Client: How does a binder grip a helical surface where greasy methionines and leucines lie among charged side chains that resist being buried? My target is an LprI family lysozyme inhibitor protein from an unclassified Pseudomonas, and I have a 79-residue minibinder.

Target sequence: MDKASSTVAMSSCIQAETQLQDQRLNKVYKQLITKLESGPQKSLRDVQRQWIAYRDANCKFHVQASGGTMAQLEGGMCVLDMTRERAAELERVLSPGQ

Starting binder: SRSRRFRALFSRHGGYSAHPAEAFREFVEALAEFAREEDEPDLAERALRIIDRLGRYYGINPEELARRKREFLRLLRSQ

Predicted starting complex, target first:
Amino acid sequence: MDKASSTVAMSSCIQAETQLQDQRLNKVYKQLITKLESGPQKSLRDVQRQWIAYRDANCKFHVQASGGTMAQLEGGMCVLDMTRERAAELERVLSPGQ
Amino acid sequence: SRSRRFRALFSRHGGYSAHPAEAFREFVEALAEFAREEDEPDLAERALRIIDRLGRYYGINPEELARRKREFLRLLRSQ
Repeated sequence: MDKASSTVAMSSCIQAETQLQDQRLNKVYKQLITKLESGPQKSLRDVQRQWIAYRDANCKFHVQASGGTMAQLEGGMCVLDMTRERAAELERVLSPGQ
Repeated sequence: SRSRRFRALFSRHGGYSAHPAEAFREFVEALAEFAREEDEPDLAERALRIIDRLGRYYGINPEELARRKREFLRLLRSQ
């Protein structure tokens, strides 16, 4: 296995885990949408749209600022971490007395 | 189970280790080889952070994770 193939494999694993966290996030988002009254429901849709744009821009900035050969792996970890934290945040909103 | 998922995904993209613990070791070795060929000032520190974050995410116990980080540094310095 050459070094370029190993780097691609590492990035793909990070992306696959991000897809799982994205599914987790979408699940709790749907649960909240069905539970909330129309006002807060509209607010959540707006906030989530803005959050997605912020996550992507923030992680892109970090890739650009750090640069070099590690930047792509670091960018992938950025998206994974932010998506996991957001899913957990919304889960706390759904179940605040946990 | 998370470590088995890592092994399965890693092997689909060029990893060859049959066991989850060996797949993580293979990942660490690939990063060390990569870092040795690049002469960037903070590359080792950045790679160690990636090893730490992935190990914690996949549930590698703290003692094994520390051992893998020490092994990374040893491999980085070997000629």

Consultant: It has to balance covering the nonpolar atoms with leaving the polar ones partners or water. All the structures and outcomes here are computed, not measured.

Client: Take F10I in the binder's first helix, with F27Y and A30E in its second. Phe10 rests on target Ala9 and Cys13, Phe27 on target Met10, and Ala30 grazes target Ser6 and Met10.

Consultant: That mutant is predicted to bind worse, and has no reliable placement. Added polarity near target Met10 may hurt, but the three effects can't be separated.

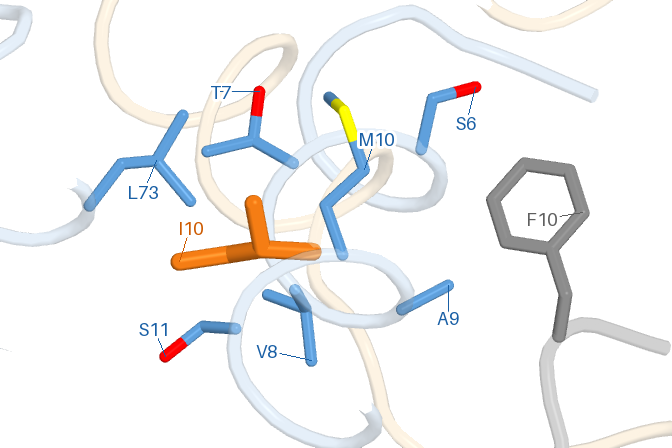
F10I, overlaid on the earlier pose near target Ala9 and Met10, with the old side chain gray, the new one orange and target residues blue. Only one of the repeated predictions is pictured each time, with dashes for its possible hydrogen bonds; only those that persist from model to model count as bonds in the text.

Client: What about Y58F in the third helix? Tyr58 lies against target Glu17 and hydrogen-bonds to it.

Consultant: It ranks about the same, so the start remains the working design. Phenylalanine still touches Glu17, suggesting that the hydroxyl adds little.

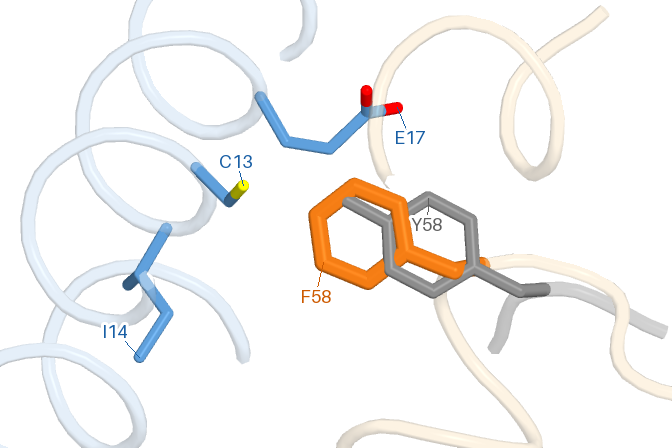
Y58F beside target Cys13, Ile14 and Glu17.

Client: And R53I? Arg53, in the same helix, leans on target Met77 and forms a salt bridge with target Asp81.

Consultant: This ranks lower, with no dependable pose. Isoleucine is greasy enough for a methionine but cannot pair with aspartate, which probably explains the loss.

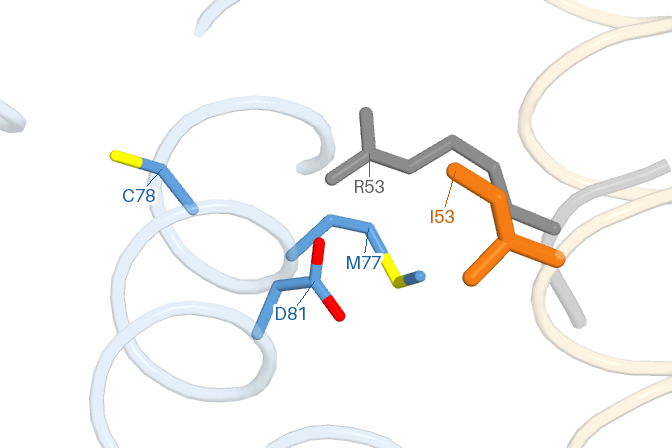
R53I near target Met77 and Asp81.

Client: Arg46, also in helix three, touches target Met70, forms a salt bridge with target Glu74 and hydrogen-bonds to the target's Gly67 backbone. What does R46E do?

Consultant: It is predicted to destabilize the complex greatly. The pose is uncertain, but a negative charge facing Glu74 would likely turn attraction into repulsion.

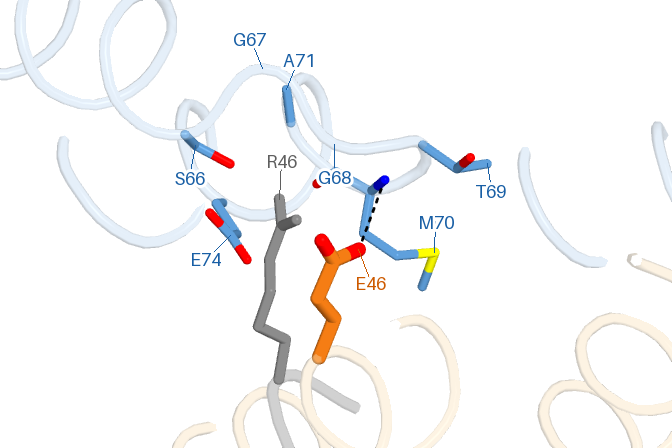
R46E with target Gly67, Met70 and Glu74.

Client: And R46H, facing those same partners?

Consultant: Predicted binding is worse, again without a clear pose. Histidine is shorter and mostly neutral, so avoiding repulsion seems insufficient without arginine's reach and charge.

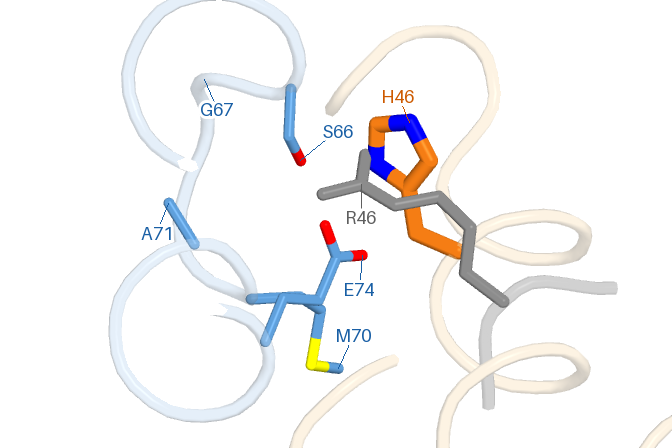
R46H near target Gly67, Met70 and Glu74.

Client: Consider E26V, L43I and I50L together. Glu26, in helix two, has no steady target contact. In helix three, Leu43 touches target Met70, and Ile50 touches target Met70, Leu73 and Glu74.

Consultant: This mutant ranks far higher and becomes the working design. Ile43 and Leu50 keep those contacts, and Leu50 adds target Met77. The binder shifts: its Phe27 gains target Cys13 and Ile14, and its Glu33 gains target Met1, while its Arg5 and Leu9 lose their partners. A better nonpolar fit is plausible, though no single substitution can take the credit.

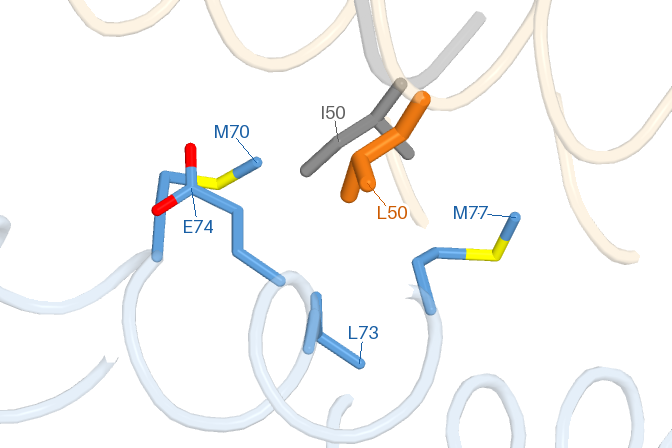
I50L among target Met70, Leu73, Glu74 and Met77.

Client: Binder Tyr58 now hydrogen-bonds to the backbone of target Cys13. How does Y58I fare?

Consultant: It is predicted to bind worse. Ile58 touches target Glu17, but the hydrogen bond goes, and binder Leu54 loses target Ile14. Since phenylalanine is tolerated in the starting design, the ring may matter more than the hydroxyl.

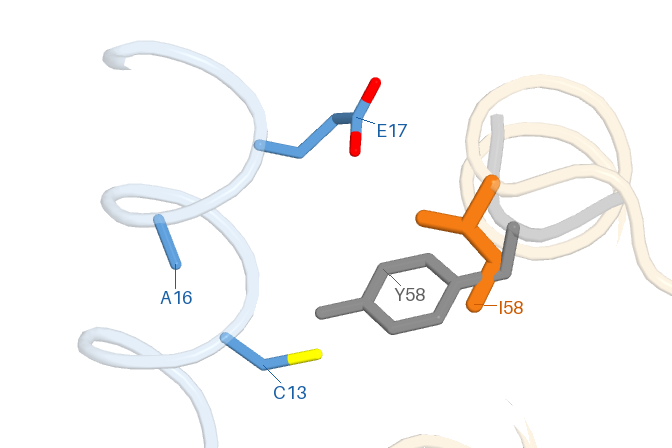
Y58I beside target Cys13, Ala16 and Glu17.

Client: What of L50W, where the leucine sits among target Met70, Leu73, Glu74 and Met77?

Consultant: It ranks far lower, and no convincing pose emerges. Tryptophan's rigid double ring is probably too large for the space between the helices.

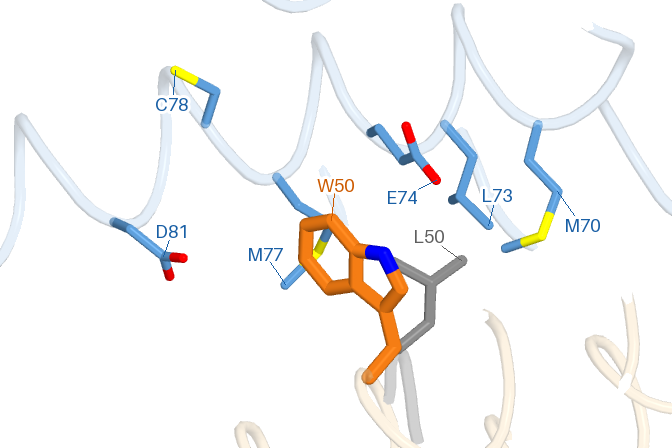
L50W with target Met70, Leu73, Glu74 and Met77.

Client: And L31Q? Leu31, in helix two, contacts target Met10 and Met70.

Consultant: Binding is predicted to be much worse, with the placement unresolved. Between two methionines, a polar amide would likely give up water without finding good hydrogen bonds in return.

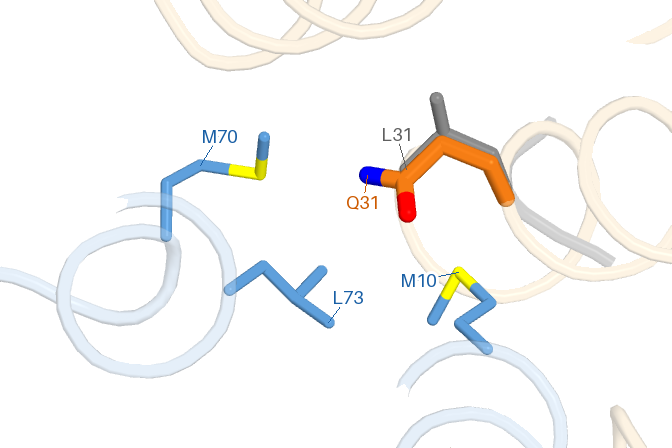
L31Q, overlaid on the earlier pose, with target Met10, Met70 and Leu73.

Client: Leu54, in helix three, touches target Ile14 and Met77. What happens with L54Y?

Consultant: The substitution is predicted to destabilize the complex. Tyr54 reaches target Cys13, Met77 and Leu80, but binder Tyr57 loses target Met77 and Asp81, and binder Tyr58 loses its hydrogen bond. The larger ring may gain contacts at its neighbors' expense.

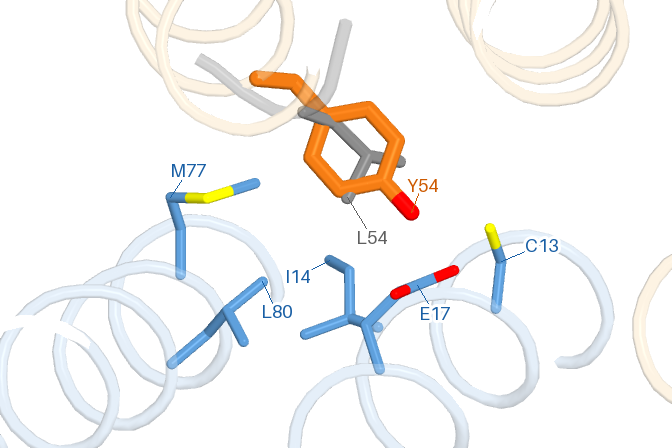
L54Y among target Cys13, Ile14, Met77 and Leu80.

Client: Suppose L31Q comes with E33H and Y57L. Leu31 meets target Met10 and Met70, and Glu33, in helix two, hydrogen-bonds to the target's Met1 backbone. Tyr57 covers target Glu17, Met77, Leu80 and Arg84 and hydrogen-bonds to target Asp81.

Consultant: That ranks far lower. In a shifted pose, Gln31 only brushes target Thr7 and Met70, His33 meets target Lys3, and Leu57 retains just target Glu17 and Leu80. L31Q alone carries a large penalty, so the others' share is unclear.

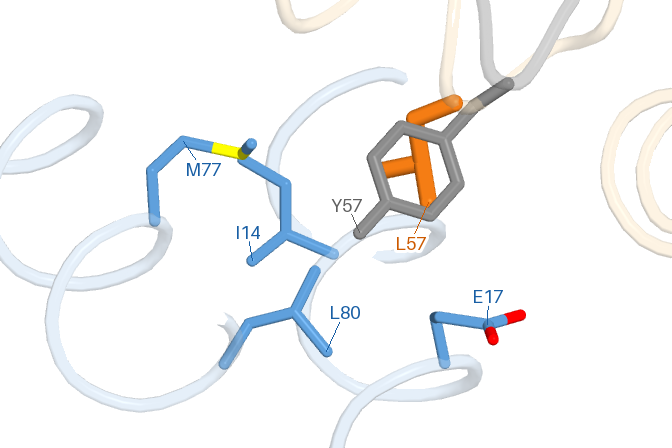
Y57L near target Glu17, Met77 and Leu80, with the old binder overlaid on the new pose.

Client: How about F34W, L50Q and L54I? Phe34, in helix two, contacts target Lys3, Met10, Thr69 and Met70. The two leucines share target Met77, alongside their other partners.

Consultant: This mutant is predicted to bind far worse. The binder moves, leaving Trp34 on target Thr7 and Thr69, Gln50 on target Glu74, and Ile54 on target Met77. Lost methionine packing at binder positions 34 and 50 is a likely cause, though neither change is isolated.

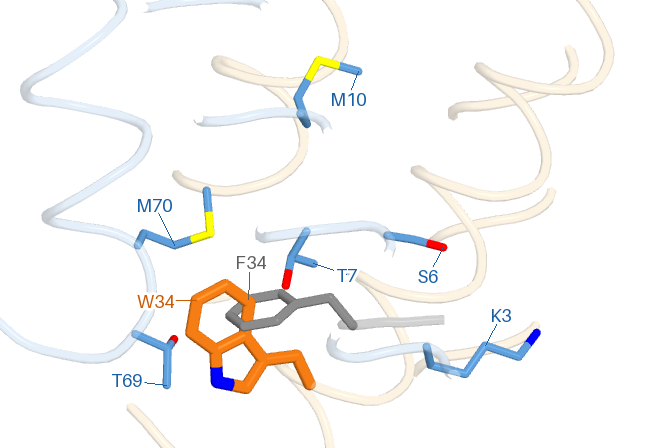
F34W with target Lys3, Thr7, Met10, Thr69 and Met70.

Client: Tyr16 sits in a binder loop with no lasting target contact. What does Y16W do?

Consultant: It ranks lower. Trp16 reaches target Cys13, while binder Tyr58 loses its hydrogen bond to that residue's backbone. The new contact may disturb the existing fit.

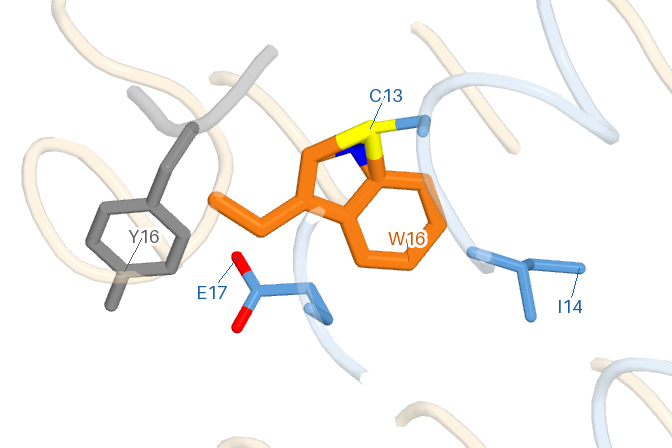
Y16W near target Cys13, Ile14 and Glu17, with the old binder overlaid on the new pose.

Client: And A23V? Ala23, in helix two, only skims target Cys13.

Consultant: It is predicted to bind better and joins the working design. Val23 still hardly reaches Cys13, so its own contacts don't explain the gain. Elsewhere, binder Phe6 picks up target Met1 and Ala9, and binder Arg12 forms a salt bridge with target Glu17, while helix three sheds some packing. Valine may subtly adjust how the helices sit.

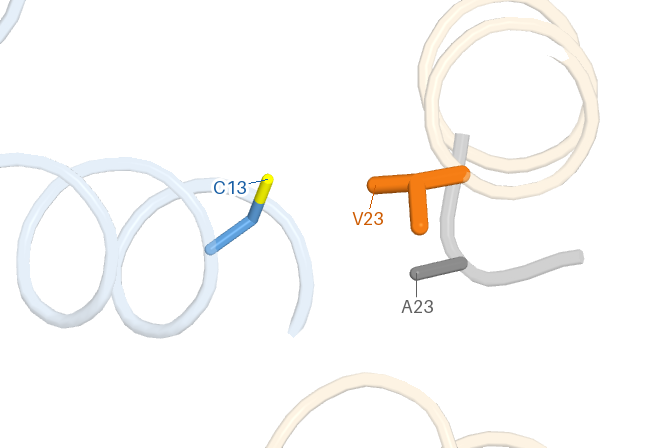
A23V beside target Cys13.

Client: Binder Glu33 now hydrogen-bonds to the target's Ser6 and Met1 backbone. What about E33D?

Consultant: The ranking is essentially unchanged, and glutamate stays. The shorter aspartate scarcely reaches either partner, suggesting those bonds are worth little, perhaps because water can replace them.

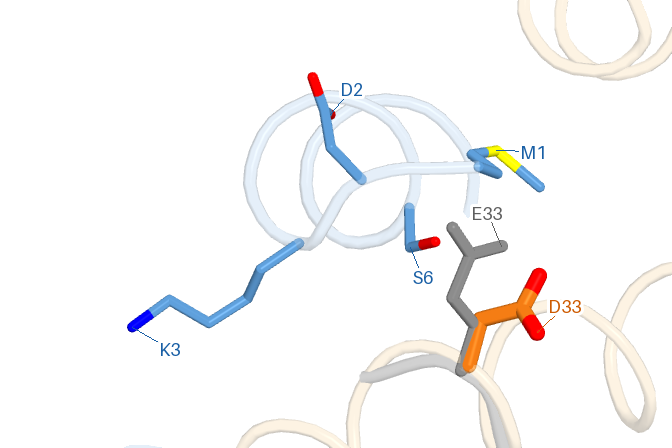
E33D near target Met1 and Ser6.

Client: Take F27Y, L31Q and Y57E. Phe27 touches target Met10, Cys13 and Ile14, and Leu31 target Met10 and Met70. Tyr57 now hydrogen-bonds to target Glu17 and Gln21 and lies against target Leu80 and Arg84.

Consultant: Together they are predicted to destabilize the complex severely, leaving no trustworthy pose. L31Q could account for that, although Glu57 might also repel target Glu17.

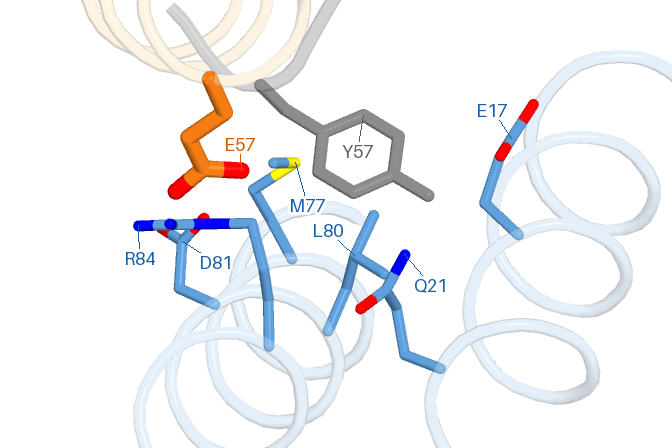
Y57E, overlaid on the earlier pose, with target Glu17, Gln21, Leu80 and Arg84.

Client: What if E33F replaces the glutamate bonded to target Met1 and Ser6?

Consultant: Predicted binding is about level, so the working design stands. Phe33 makes no persistent target contact, another sign that this position contributes little.

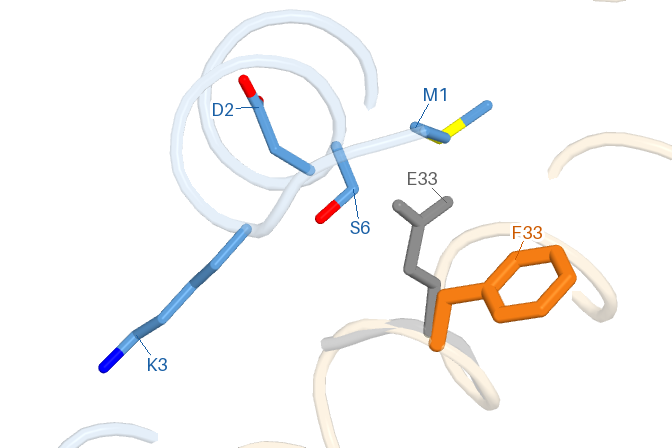
E33F near target Met1 and Ser6.

Client: And L50I, restoring the original residue? Leu50 currently touches target Met70, Leu73 and Met77.

Consultant: It ranks much the same, and leucine is kept. Ile50 contacts target Glu74 and Met77. Either isomer seems to fit, which cautions against crediting I50L alone for the earlier large gain.

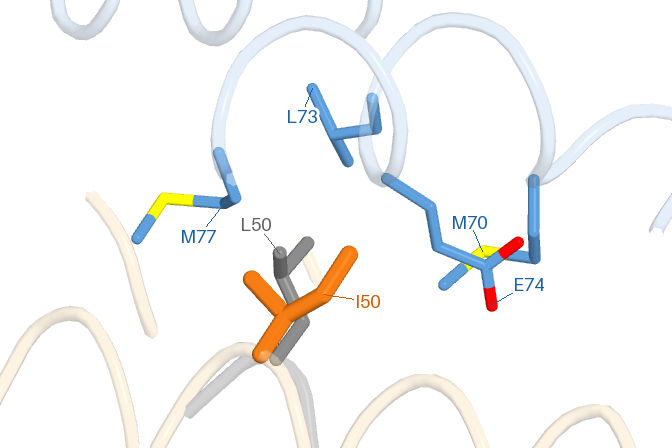
L50I among target Met70, Leu73, Glu74 and Met77.

Client: What about F34W, E37D and R46D? Phe34 covers target Lys3, Met10, Thr69 and Met70, and Glu37, in helix two, touches that lysine. Arg46 engages target Ser66, Gly67, Met70 and Glu74.

Consultant: The mutant ranks far lower and cannot be placed with confidence. As with R46E, an acid facing target Glu74 is a likely cause, but the other substitutions may contribute.

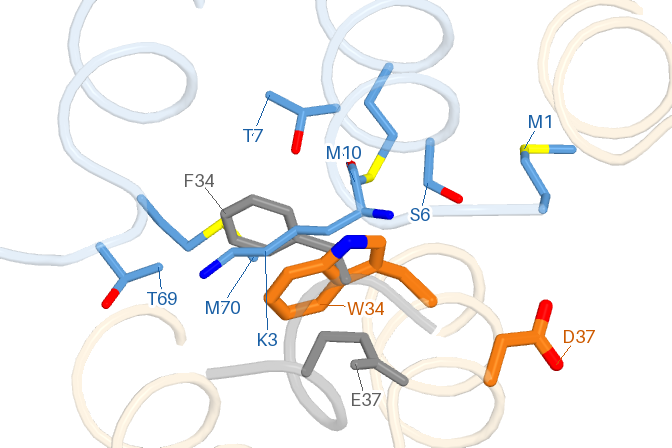
F34W and E37D with target Lys3, Met10, Thr69 and Met70.

Client: Which design comes out best overall?

Consultant: The one carrying A23V, E26V, L43I and I50L. It is predicted to bind far better than the start, with a confidently modelled interface.

Final binder: SRSRRFRALFSRHGGYSAHPAEVFRVFVEALAEFAREEDEPDIAERALRLIDRLGRYYGINPEELARRKREFLRLLRSQ

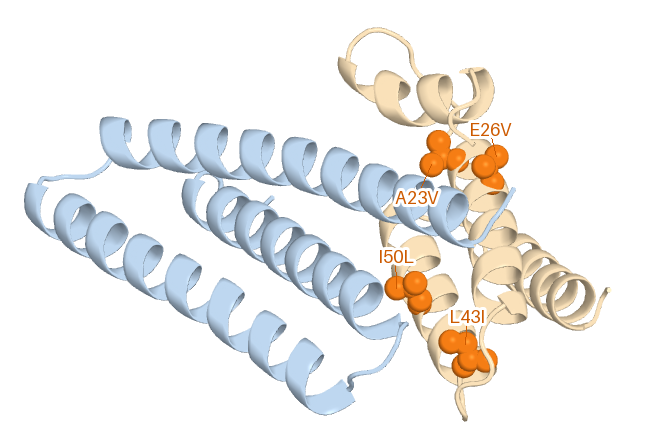
The whole final complex, with the target pale blue, the binder pale orange and the side chains changed by A23V, E26V, L43I and I50L as orange spheres.

Client: So what does this target want from a binder?

Consultant: The predictions favor a close nonpolar fit over target Met10, Met70, Leu73 and Met77. On the binder, that means leucine at 31 and 54 and leucine or isoleucine at 50. Phe27, Phe34 and Tyr57 supply broad aromatic contacts, though none is varied alone. Beside that patch, the predictions favor binder Arg46 and Arg53, paired with target Glu74 and Asp81. They also favor an aromatic ring at binder position 58, valine at 23, and Val26, Ile43 and Leu50 as a group, while position 33 is tolerant. They argue against a polar residue at 31, an acid at 46, removing either arginine, and larger rings at 16, 50 or 54.